# Reading the interface between a minibinder and ribonuclease P protein

The target is the ribonuclease P protein component from Thermodesulfobacteriota: MKKEGLSSKERLRKDEEFQAVFREGKKVWIDAILLIIYKPNDFNYRRLGIIVSKKIKKATQRNRVKRLIREFFRRNKDLFPENCDIIIIPHPNLLNFKYRDFVGVVKEKLLSLRKIETSSHDKKIDN

The starting design is a 94-residue minibinder: PEELERKLEKIRERGSPDAEEIAKELEKILKLALRAGGKNEEVYRELKEAKDRNVERLEKKLERKKSIKEYVKGVDLVFDVREFVDALADYIRQ

Predicted complex (target, then binder):
Amino acid sequence: MKKEGLSSKERLRKDEEFQAVFREGKKVWIDAILLIIYKPNDFNYRRLGIIVSKKIKKATQRNRVKRLIREFFRRNKDLFPENCDIIIIPHPNLLNFKYRDFVGVVKEKLLSLRKIETSSHDKKIDN
Amino acid sequence: PEELERKLEKIRERGSPDAEEIAKELEKILKLALRAGGKNEEVYRELKEAKDRNVERLEKKLERKKSIKEYVKGVDLVFDVREFVDALADYIRQ
Repeated sequence: MKKEGLSSKERLRKDEEFQAVFREGKKVWIDAILLIIYKPNDFNYRRLGIIVSKKIKKATQRNRVKRLIREFFRRNKDLFPENCDIIIIPHPNLLNFKYRDFVGVVKEKLLSLRKIETSSHDKKIDN
Repeated sequence: PEELERKLEKIRERGSPDAEEIAKELEKILKLALRAGGKNEEVYRELKEAKDRNVERLEKKLERKKSIKEYVKGVDLVFDVREFVDALADYIRQ
């Protein structure tokens, strides 16, 4: 049984959608490996966009990076904020990681941020 | 040190006014670290402050980029800055 693919509704596609996340999203730098940007949406599911820099020139490498990120996202959706649009921008250094090492680093950072966000979550309006 | 200069050159090669300004600032801190010759908390603090200020400024500029291409160019500069800062921080603290 195929656990899940990334359905078409779970993908960011339009420039406007990307621009909204760029402008309003919270940025999470995971070392010099990748940038994650996320912004709440009005849906009951997460949407993912992947942007690969021109620094990664070979098509096979670009496709490999995209597959790695999609696989990580699909297997670890619960680490990402619910009801958010998410953009991931990989650094070329990602190509130097074995999948398990990449997953370990990213998971650790995301779990740490969830703990910090939960404990530092204050009332938005203090009056 | 040769690797640190190489990473600094990556920042300069971006060619933007921001990249040039940041590279000048980071070069000054690199020279201070090399003259100190060892652990130096003041140089480390100065490096951290320079990183925080410049990354914050670049991040704000990212929010104003109108195209994906220009946004990614800005992200690449931040990656290069963070790579240099991390490498220099390791050097200072050993």

On the target, the site combines strand residues (K27, W29, L34, L35, I37, I51, I89, P90) with a helix bearing F18, Q19 and F22. Loops add D31, A32, S53, K54, K55 and H91. The binder meets this surface mainly through helices 3 and 4.

All structures and effects here are computed rather than measured, with each effect drawn from a comparison of predicted interfaces. Every mutant makes one substitution in the best design so far and is judged against it.

## F79R

Binder F79, on helix 4, lies among target W29, A32, L34, P90 and H91. What does arginine do in its place?

It is predicted to impair binding severely, and the mutant has no reliable placement on the target. The likely cause is a charge entering largely nonpolar surroundings.

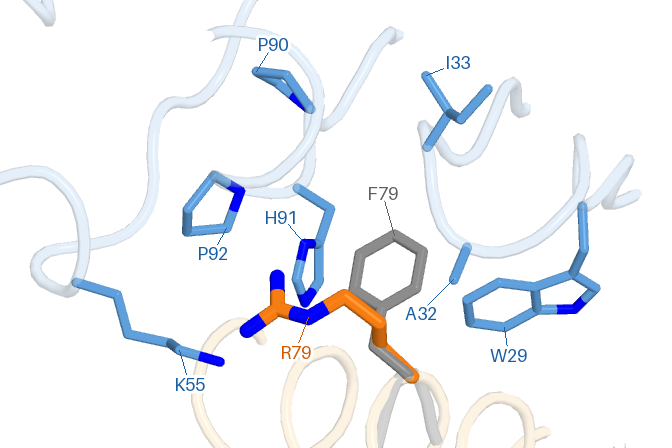
F79R near target W29, A32, P90 and H91, with the old side chain gray, the new one orange and target residues blue. Throughout, dashed lines are the polar contacts of just the one model drawn; the text goes by what most predictions agree on, which may be fewer bonds.

## V72Q

On helix 4, binder V72 rests against target S53. How does a polar glutamine compare?

Predicted binding is essentially unchanged, so valine stays. Glutamine touches the same serine without forming a hydrogen bond, which suggests that merely placing polar groups side by side earns little.

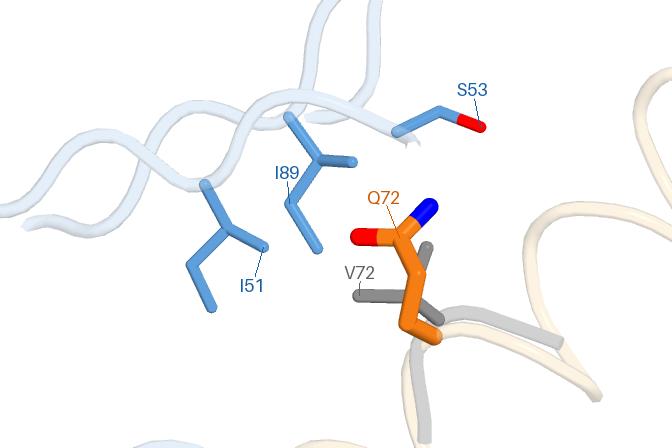
V72Q with target I51, S53 and I89.

## K66Y

Binder K66, in the loop before helix 4, has a backbone hydrogen bond with target Q19. What follows when it becomes tyrosine?

The prediction hardly moves, and lysine is retained. Tyrosine only grazes target Q19 and the hydrogen bond is gone, so that bond probably contributes little.

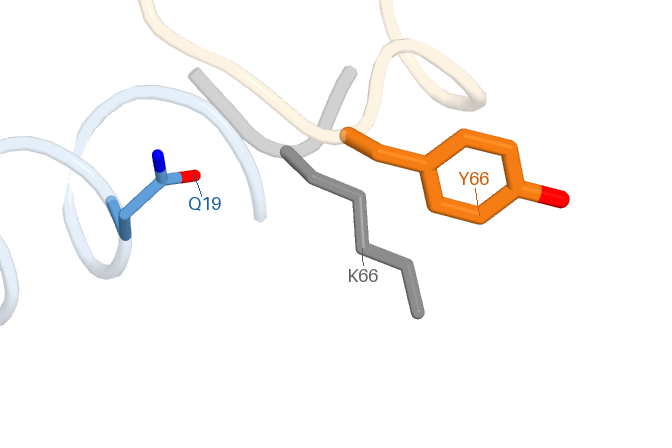
K66Y beside target Q19.

## V78Y

Binder V78, on helix 4, leans on target W29. What difference does an aromatic ring make?

The net effect on predicted binding is negligible, and valine stays. Tyrosine still meets target W29, while contacts shift around it. Binder L62, Y71 and R82 gain target W29, K27 and D31, respectively. Meanwhile, target K27 loses its contact with binder E59 and its salt bridge with binder E63, and binder I68 leaves target I51. These gains and losses may cancel.

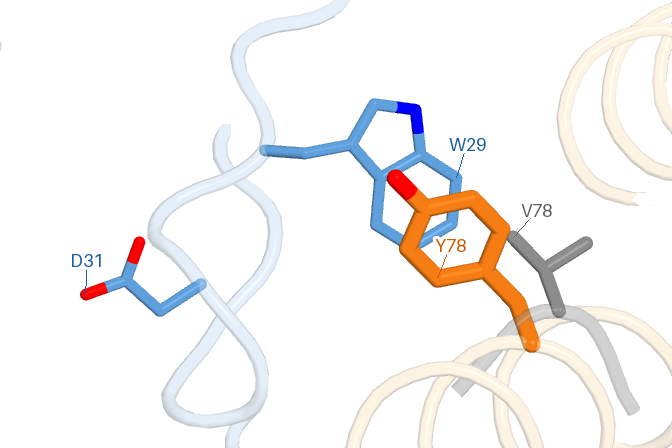
V78Y with target W29 and D31.

## E63R

From helix 3, binder E63 touches target R23 and forms a salt bridge with target K27. What happens when its charge is reversed?

Binding is predicted to stay much the same, and E63 remains. Arginine puts a positive charge near target K27, yet the change is tolerated, perhaps because water screens these long, flexible side chains.

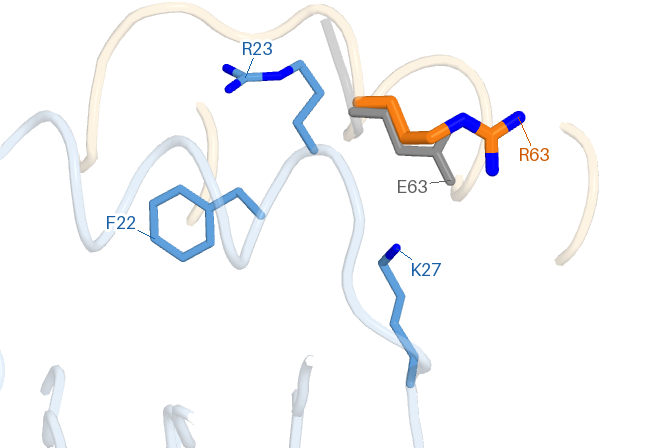
E63R with target F22, R23 and K27.

## F79K

The ring of binder F79 contacts target W29, A32, L34, P90 and H91. How does lysine, with its slender hydrocarbon stem, fare there?

A large loss of binding is predicted, with no dependable arrangement of the complex. As with arginine, the charged tip probably has to shed water and receives little in return.

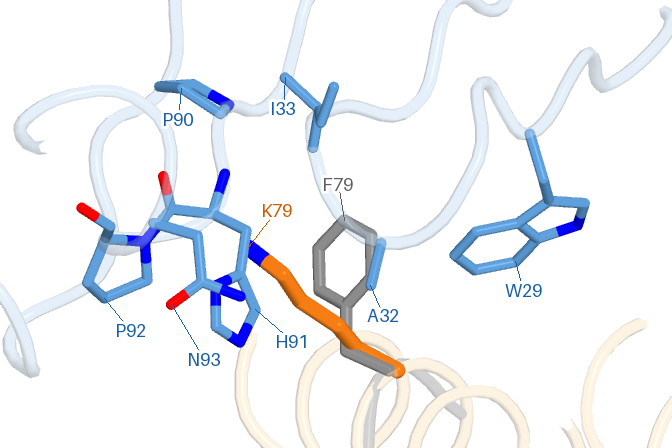
F79K near target W29, A32, P90 and H91.

## E59A

Binder E59, on helix 3, touches target K27 and W29 and hydrogen-bonds to the latter. What comes of trimming it to alanine?

Predicted binding holds level, and the substitution is not kept. Alanine only brushes those two residues, while binder L62 gains contact with target W29. Either the hydrogen bond is worth little or the new contact compensates.

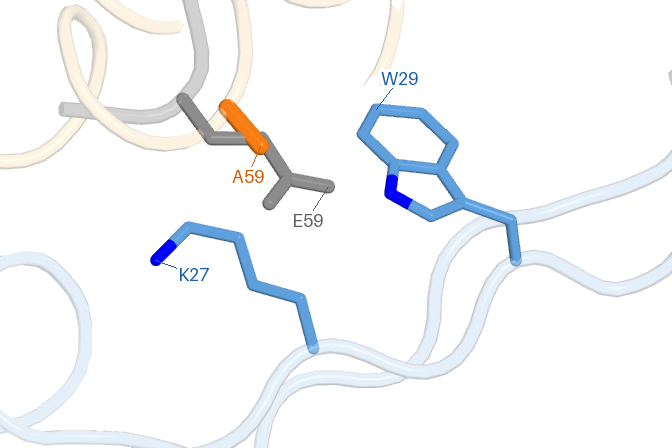
E59A beside target K27 and W29.

## I68W

Early in helix 4, binder I68 sits against target F18, F22 and I51. What does the much larger tryptophan change?

It makes no appreciable difference to predicted binding, so isoleucine stays. Tryptophan keeps those partners, touches target Q19, and adds a hydrogen bond to target D15 and a backbone one with Q19. However, binder Y71 trades target I37 and I89 for K27 and L35, and binder E59 loses target K27. The rearrangement may offset what the larger ring gains.

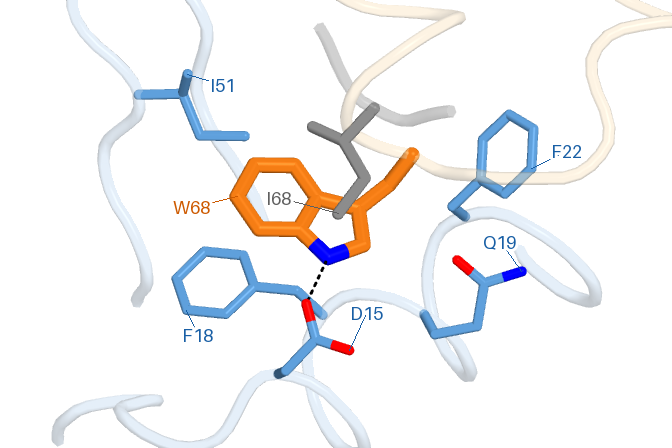
I68W among target D15, F18, Q19, F22 and I51.

## V85H

Binder V85 lies on helix 4 but has no lasting contact with the target. Does histidine alter anything?

The mutant is predicted to bind about as well as before and is set aside. Histidine also finds no steady partner, as expected for a position outside the interface.

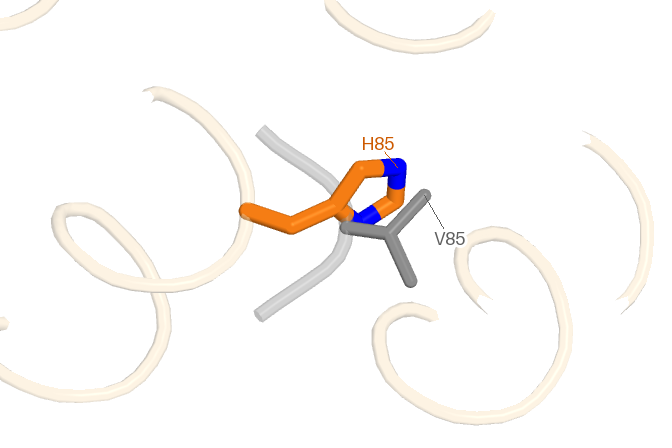
V85H, with no target residue close enough to be drawn.

## E59F

Binder E59 lies against target K27 and W29, with a hydrogen bond to the tryptophan. How does phenylalanine suit this spot?

It is predicted to impair binding greatly, leaving the binder's position uncertain. Since alanine is tolerated, losing the charge and hydrogen bond cannot be the whole explanation. More likely, the rigid ring is too bulky to fit.

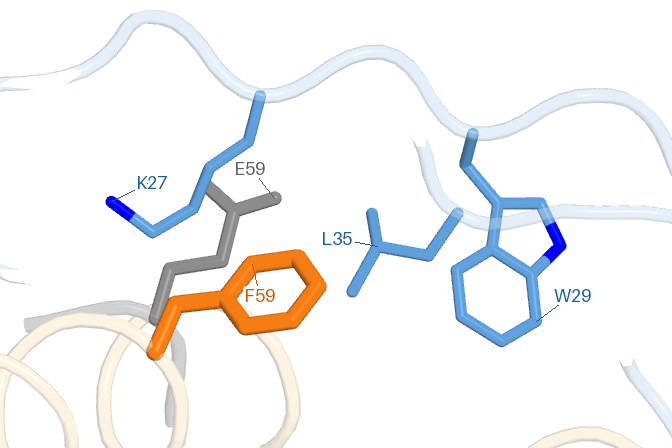
E59F with target K27, W29 and L35.

## Y71W

Binder Y71, on helix 4, spans target F22, I37 and I89. What results from exchanging one aromatic side chain for another?

Tryptophan is predicted to impair binding, so tyrosine stays. The new ring keeps the same partners and adds target L35, so the contacts alone do not explain the loss. Its larger shape may fit less comfortably.

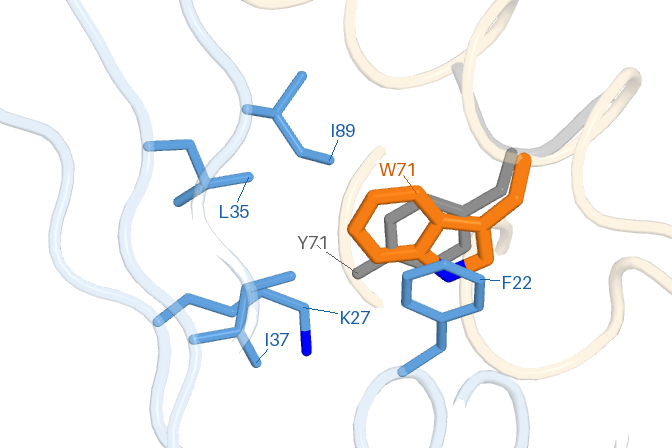
Y71W among target F22, L35, I37 and I89.

## K65A

In the loop between helices 3 and 4, binder K65 makes only glancing contact with target Q19. What is the effect of shortening it to alanine?

Little changes in the prediction, and lysine remains. Alanine has no consistent contact with the target, which suggests that the original touch is dispensable.

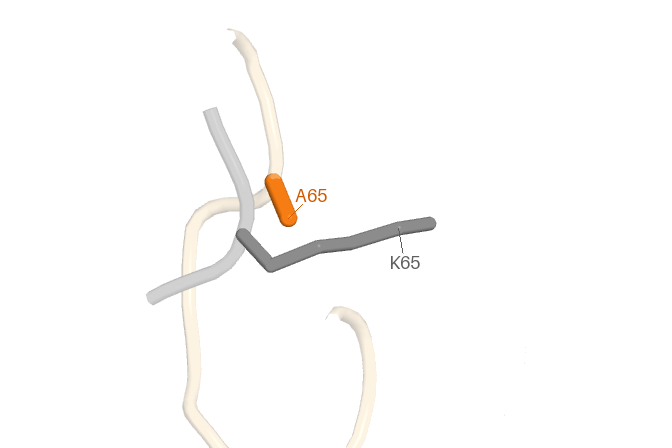
K65A, with no target residue near enough to show.

## R82K

Binder R82, on helix 4, lies alongside target W29. Does it matter if lysine carries the positive charge instead?

Lysine is predicted to improve binding, and this mutant becomes the best design so far. It still touches target W29. The only addition, binder K10 approaching the like-charged target K55, does not account for the gain. Possibly the slimmer side chain settles more easily beside the tryptophan.

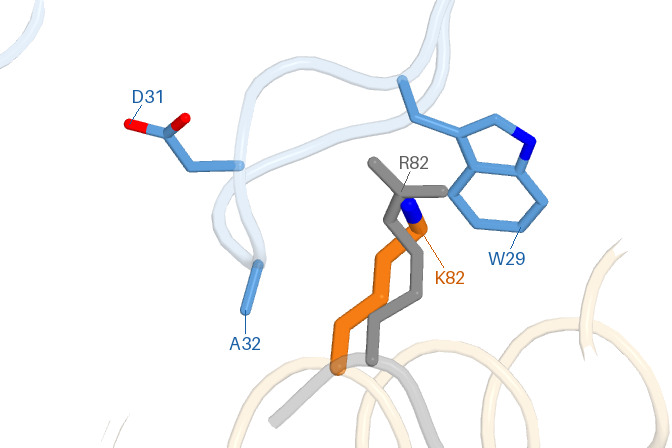
R82K with target W29, D31 and A32.

## F79K alongside K82

With K82 in place, binder F79 touches target I33 as well as W29, A32, L34, P90 and H91. How does lysine at position 79 behave in this setting?

Predicted binding again falls steeply, and no trustworthy complex emerges. The change one helical turn away apparently leaves this patch just as inhospitable to a charge.

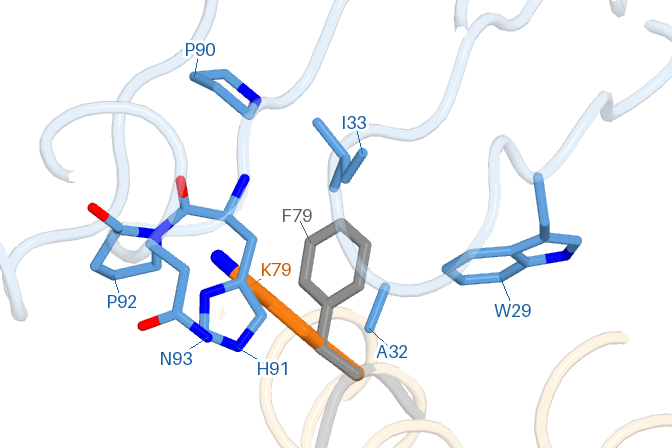
F79K near target W29, A32, I33, P90 and H91.

## F79R alongside K82

Binder F79 still occupies the patch running from target W29 to H91. What about arginine, whose flat end can stack on rings?

This substitution, too, is predicted to impair binding heavily, and the binder cannot be placed with confidence. Both positive residues fare badly in both settings, which points to a need for nonpolar character here.

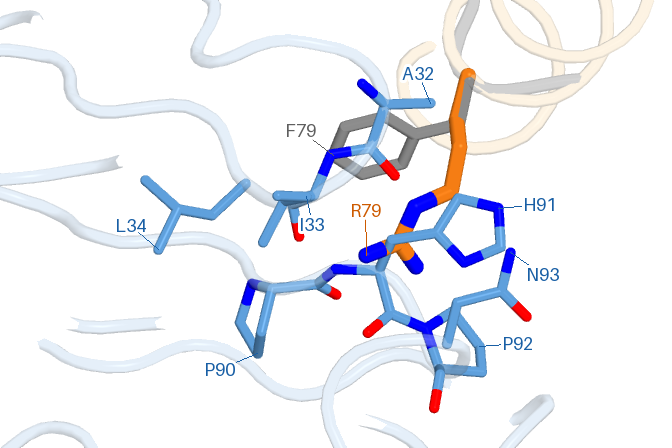
F79R near target A32, I33, L34, P90 and H91.

## F79L

The neighbors of binder F79 remain target W29, A32, I33, L34, P90 and H91. What happens with leucine, which is nonpolar but has no ring?

Binding is predicted to improve, and L79 joins K82 in the best design so far. Leucine keeps target W29, A32, L34 and H91 but gives up I33 and P90. Binder L62 now reaches target W29 and binder D80 hydrogen-bonds to target H91, while binder D76 loses contact with target K55. A smaller hydrophobic side chain may let its neighbors seat better.

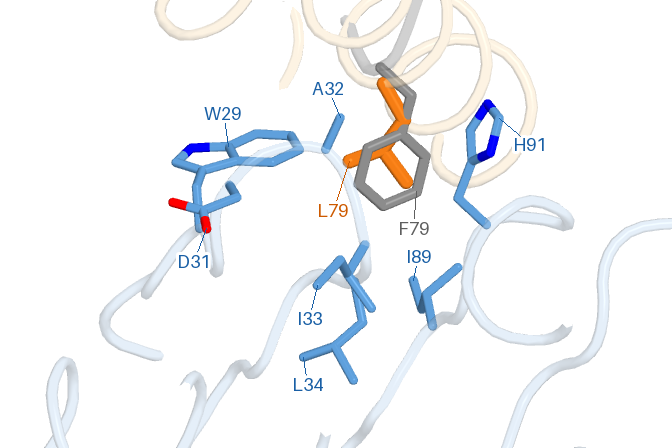
F79L among target W29, A32, I33, L34 and H91.

## K82E

Binder K82 now rests on target W29 and A32. How does the interface respond to a negative charge there?

Glutamate is predicted to impair binding sharply, with no well-defined bound position, so lysine stays. Target D31 is nearby and could repel it, which would fit the tolerance of both arginine and lysine here.

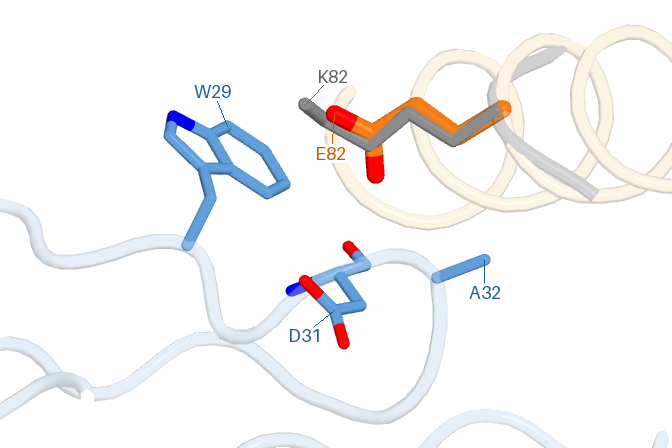
K82E near target W29, D31 and A32.

## D76R

Binder D76, on helix 4, hydrogen-bonds to target S53. What does a long, positive arginine do in place of this short acid?

The predicted loss of binding is large, and aspartate is kept. The modelled complex is too uncertain to read contacts from. Arginine plausibly disrupts the hydrogen bond while bringing bulk and a like charge toward target K55, though one mutant cannot separate these effects.

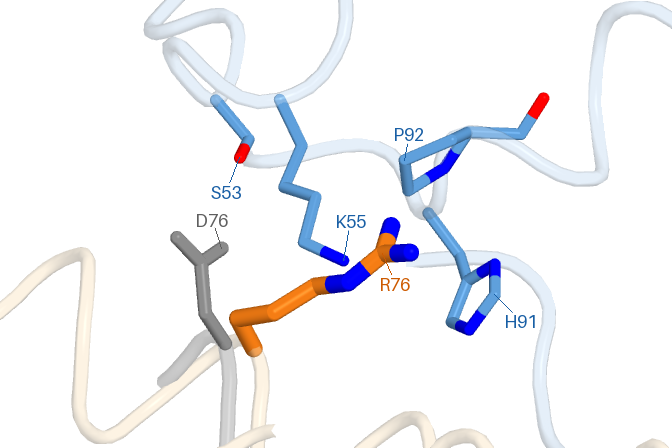
D76R with target S53, K55, H91 and P92.

## E59D

In the best design so far, binder E59 touches and hydrogen-bonds to target W29. What follows from shortening this acid by one carbon?

Aspartate is predicted to improve binding and is carried forward. It preserves both interactions with target W29 and adds contact and a salt bridge with target K27. The shorter side chain seems to position its charge better, in a space that accepts alanine but apparently not phenylalanine.

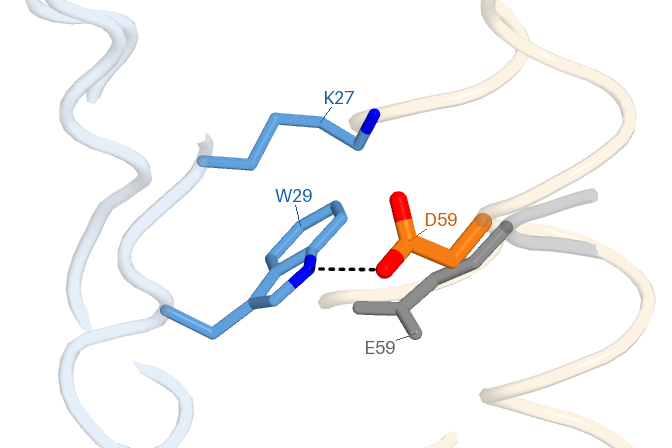
E59D beside target K27 and W29.

## R82K, F79L and E59D together

The best design overall carries these three substitutions and is predicted to bind far better than the starting design.

Its sequence is: PEELERKLEKIRERGSPDAEEIAKELEKILKLALRAGGKNEEVYRELKEAKDRNVERLDKKLERKKSIKEYVKGVDLVLDVKEFVDALADYIRQ

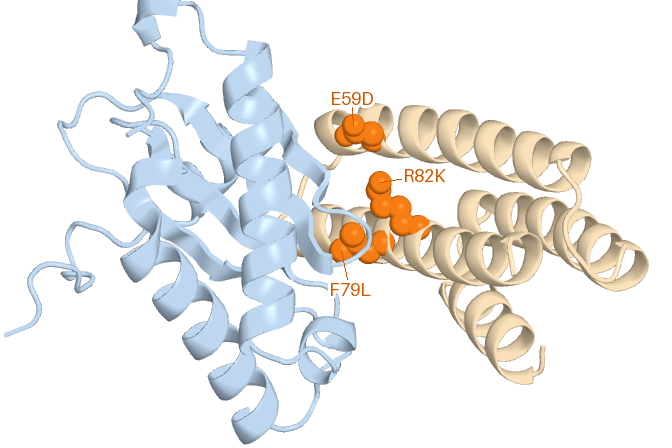
The whole final complex, with the target pale blue, the binder pale orange and the side chains changed by E59D, F79L and R82K as orange spheres.

## What this target wants from a binder

The predictions favor a helix that lays well-fitted hydrophobic side chains across the target's strands and neighboring helix. Binder I68, Y71, V72 and V75 together cover target F18, F22, L35, I37, I51 and I89. Target W29 is the hub, surrounded by binder D59, L62, V75, V78, L79 and K82.

Around that hub, the predictions favor a nonpolar residue at binder position 79, with leucine ahead of phenylalanine, and a positive one at 82, with lysine ahead of arginine. Position 59 does best with a short acid that reaches both target K27 and W29. Binder D76 is worth keeping for its hydrogen bond to target S53. Binder D80 and E83 also hydrogen-bond to target H91 and N93, respectively, though neither is tested.

The substitutions to avoid, by these predictions, are a positive charge at binder position 79, glutamate at 82, arginine at 76, phenylalanine at 59 and, less severely, tryptophan at 71. Those tried at 63, 65, 66, 68, 72, 78 and 85 make little difference. Larger side chains bring no predicted gain wherever they are tried, whereas each favored substitution keeps a position's chemical character in a slightly smaller form.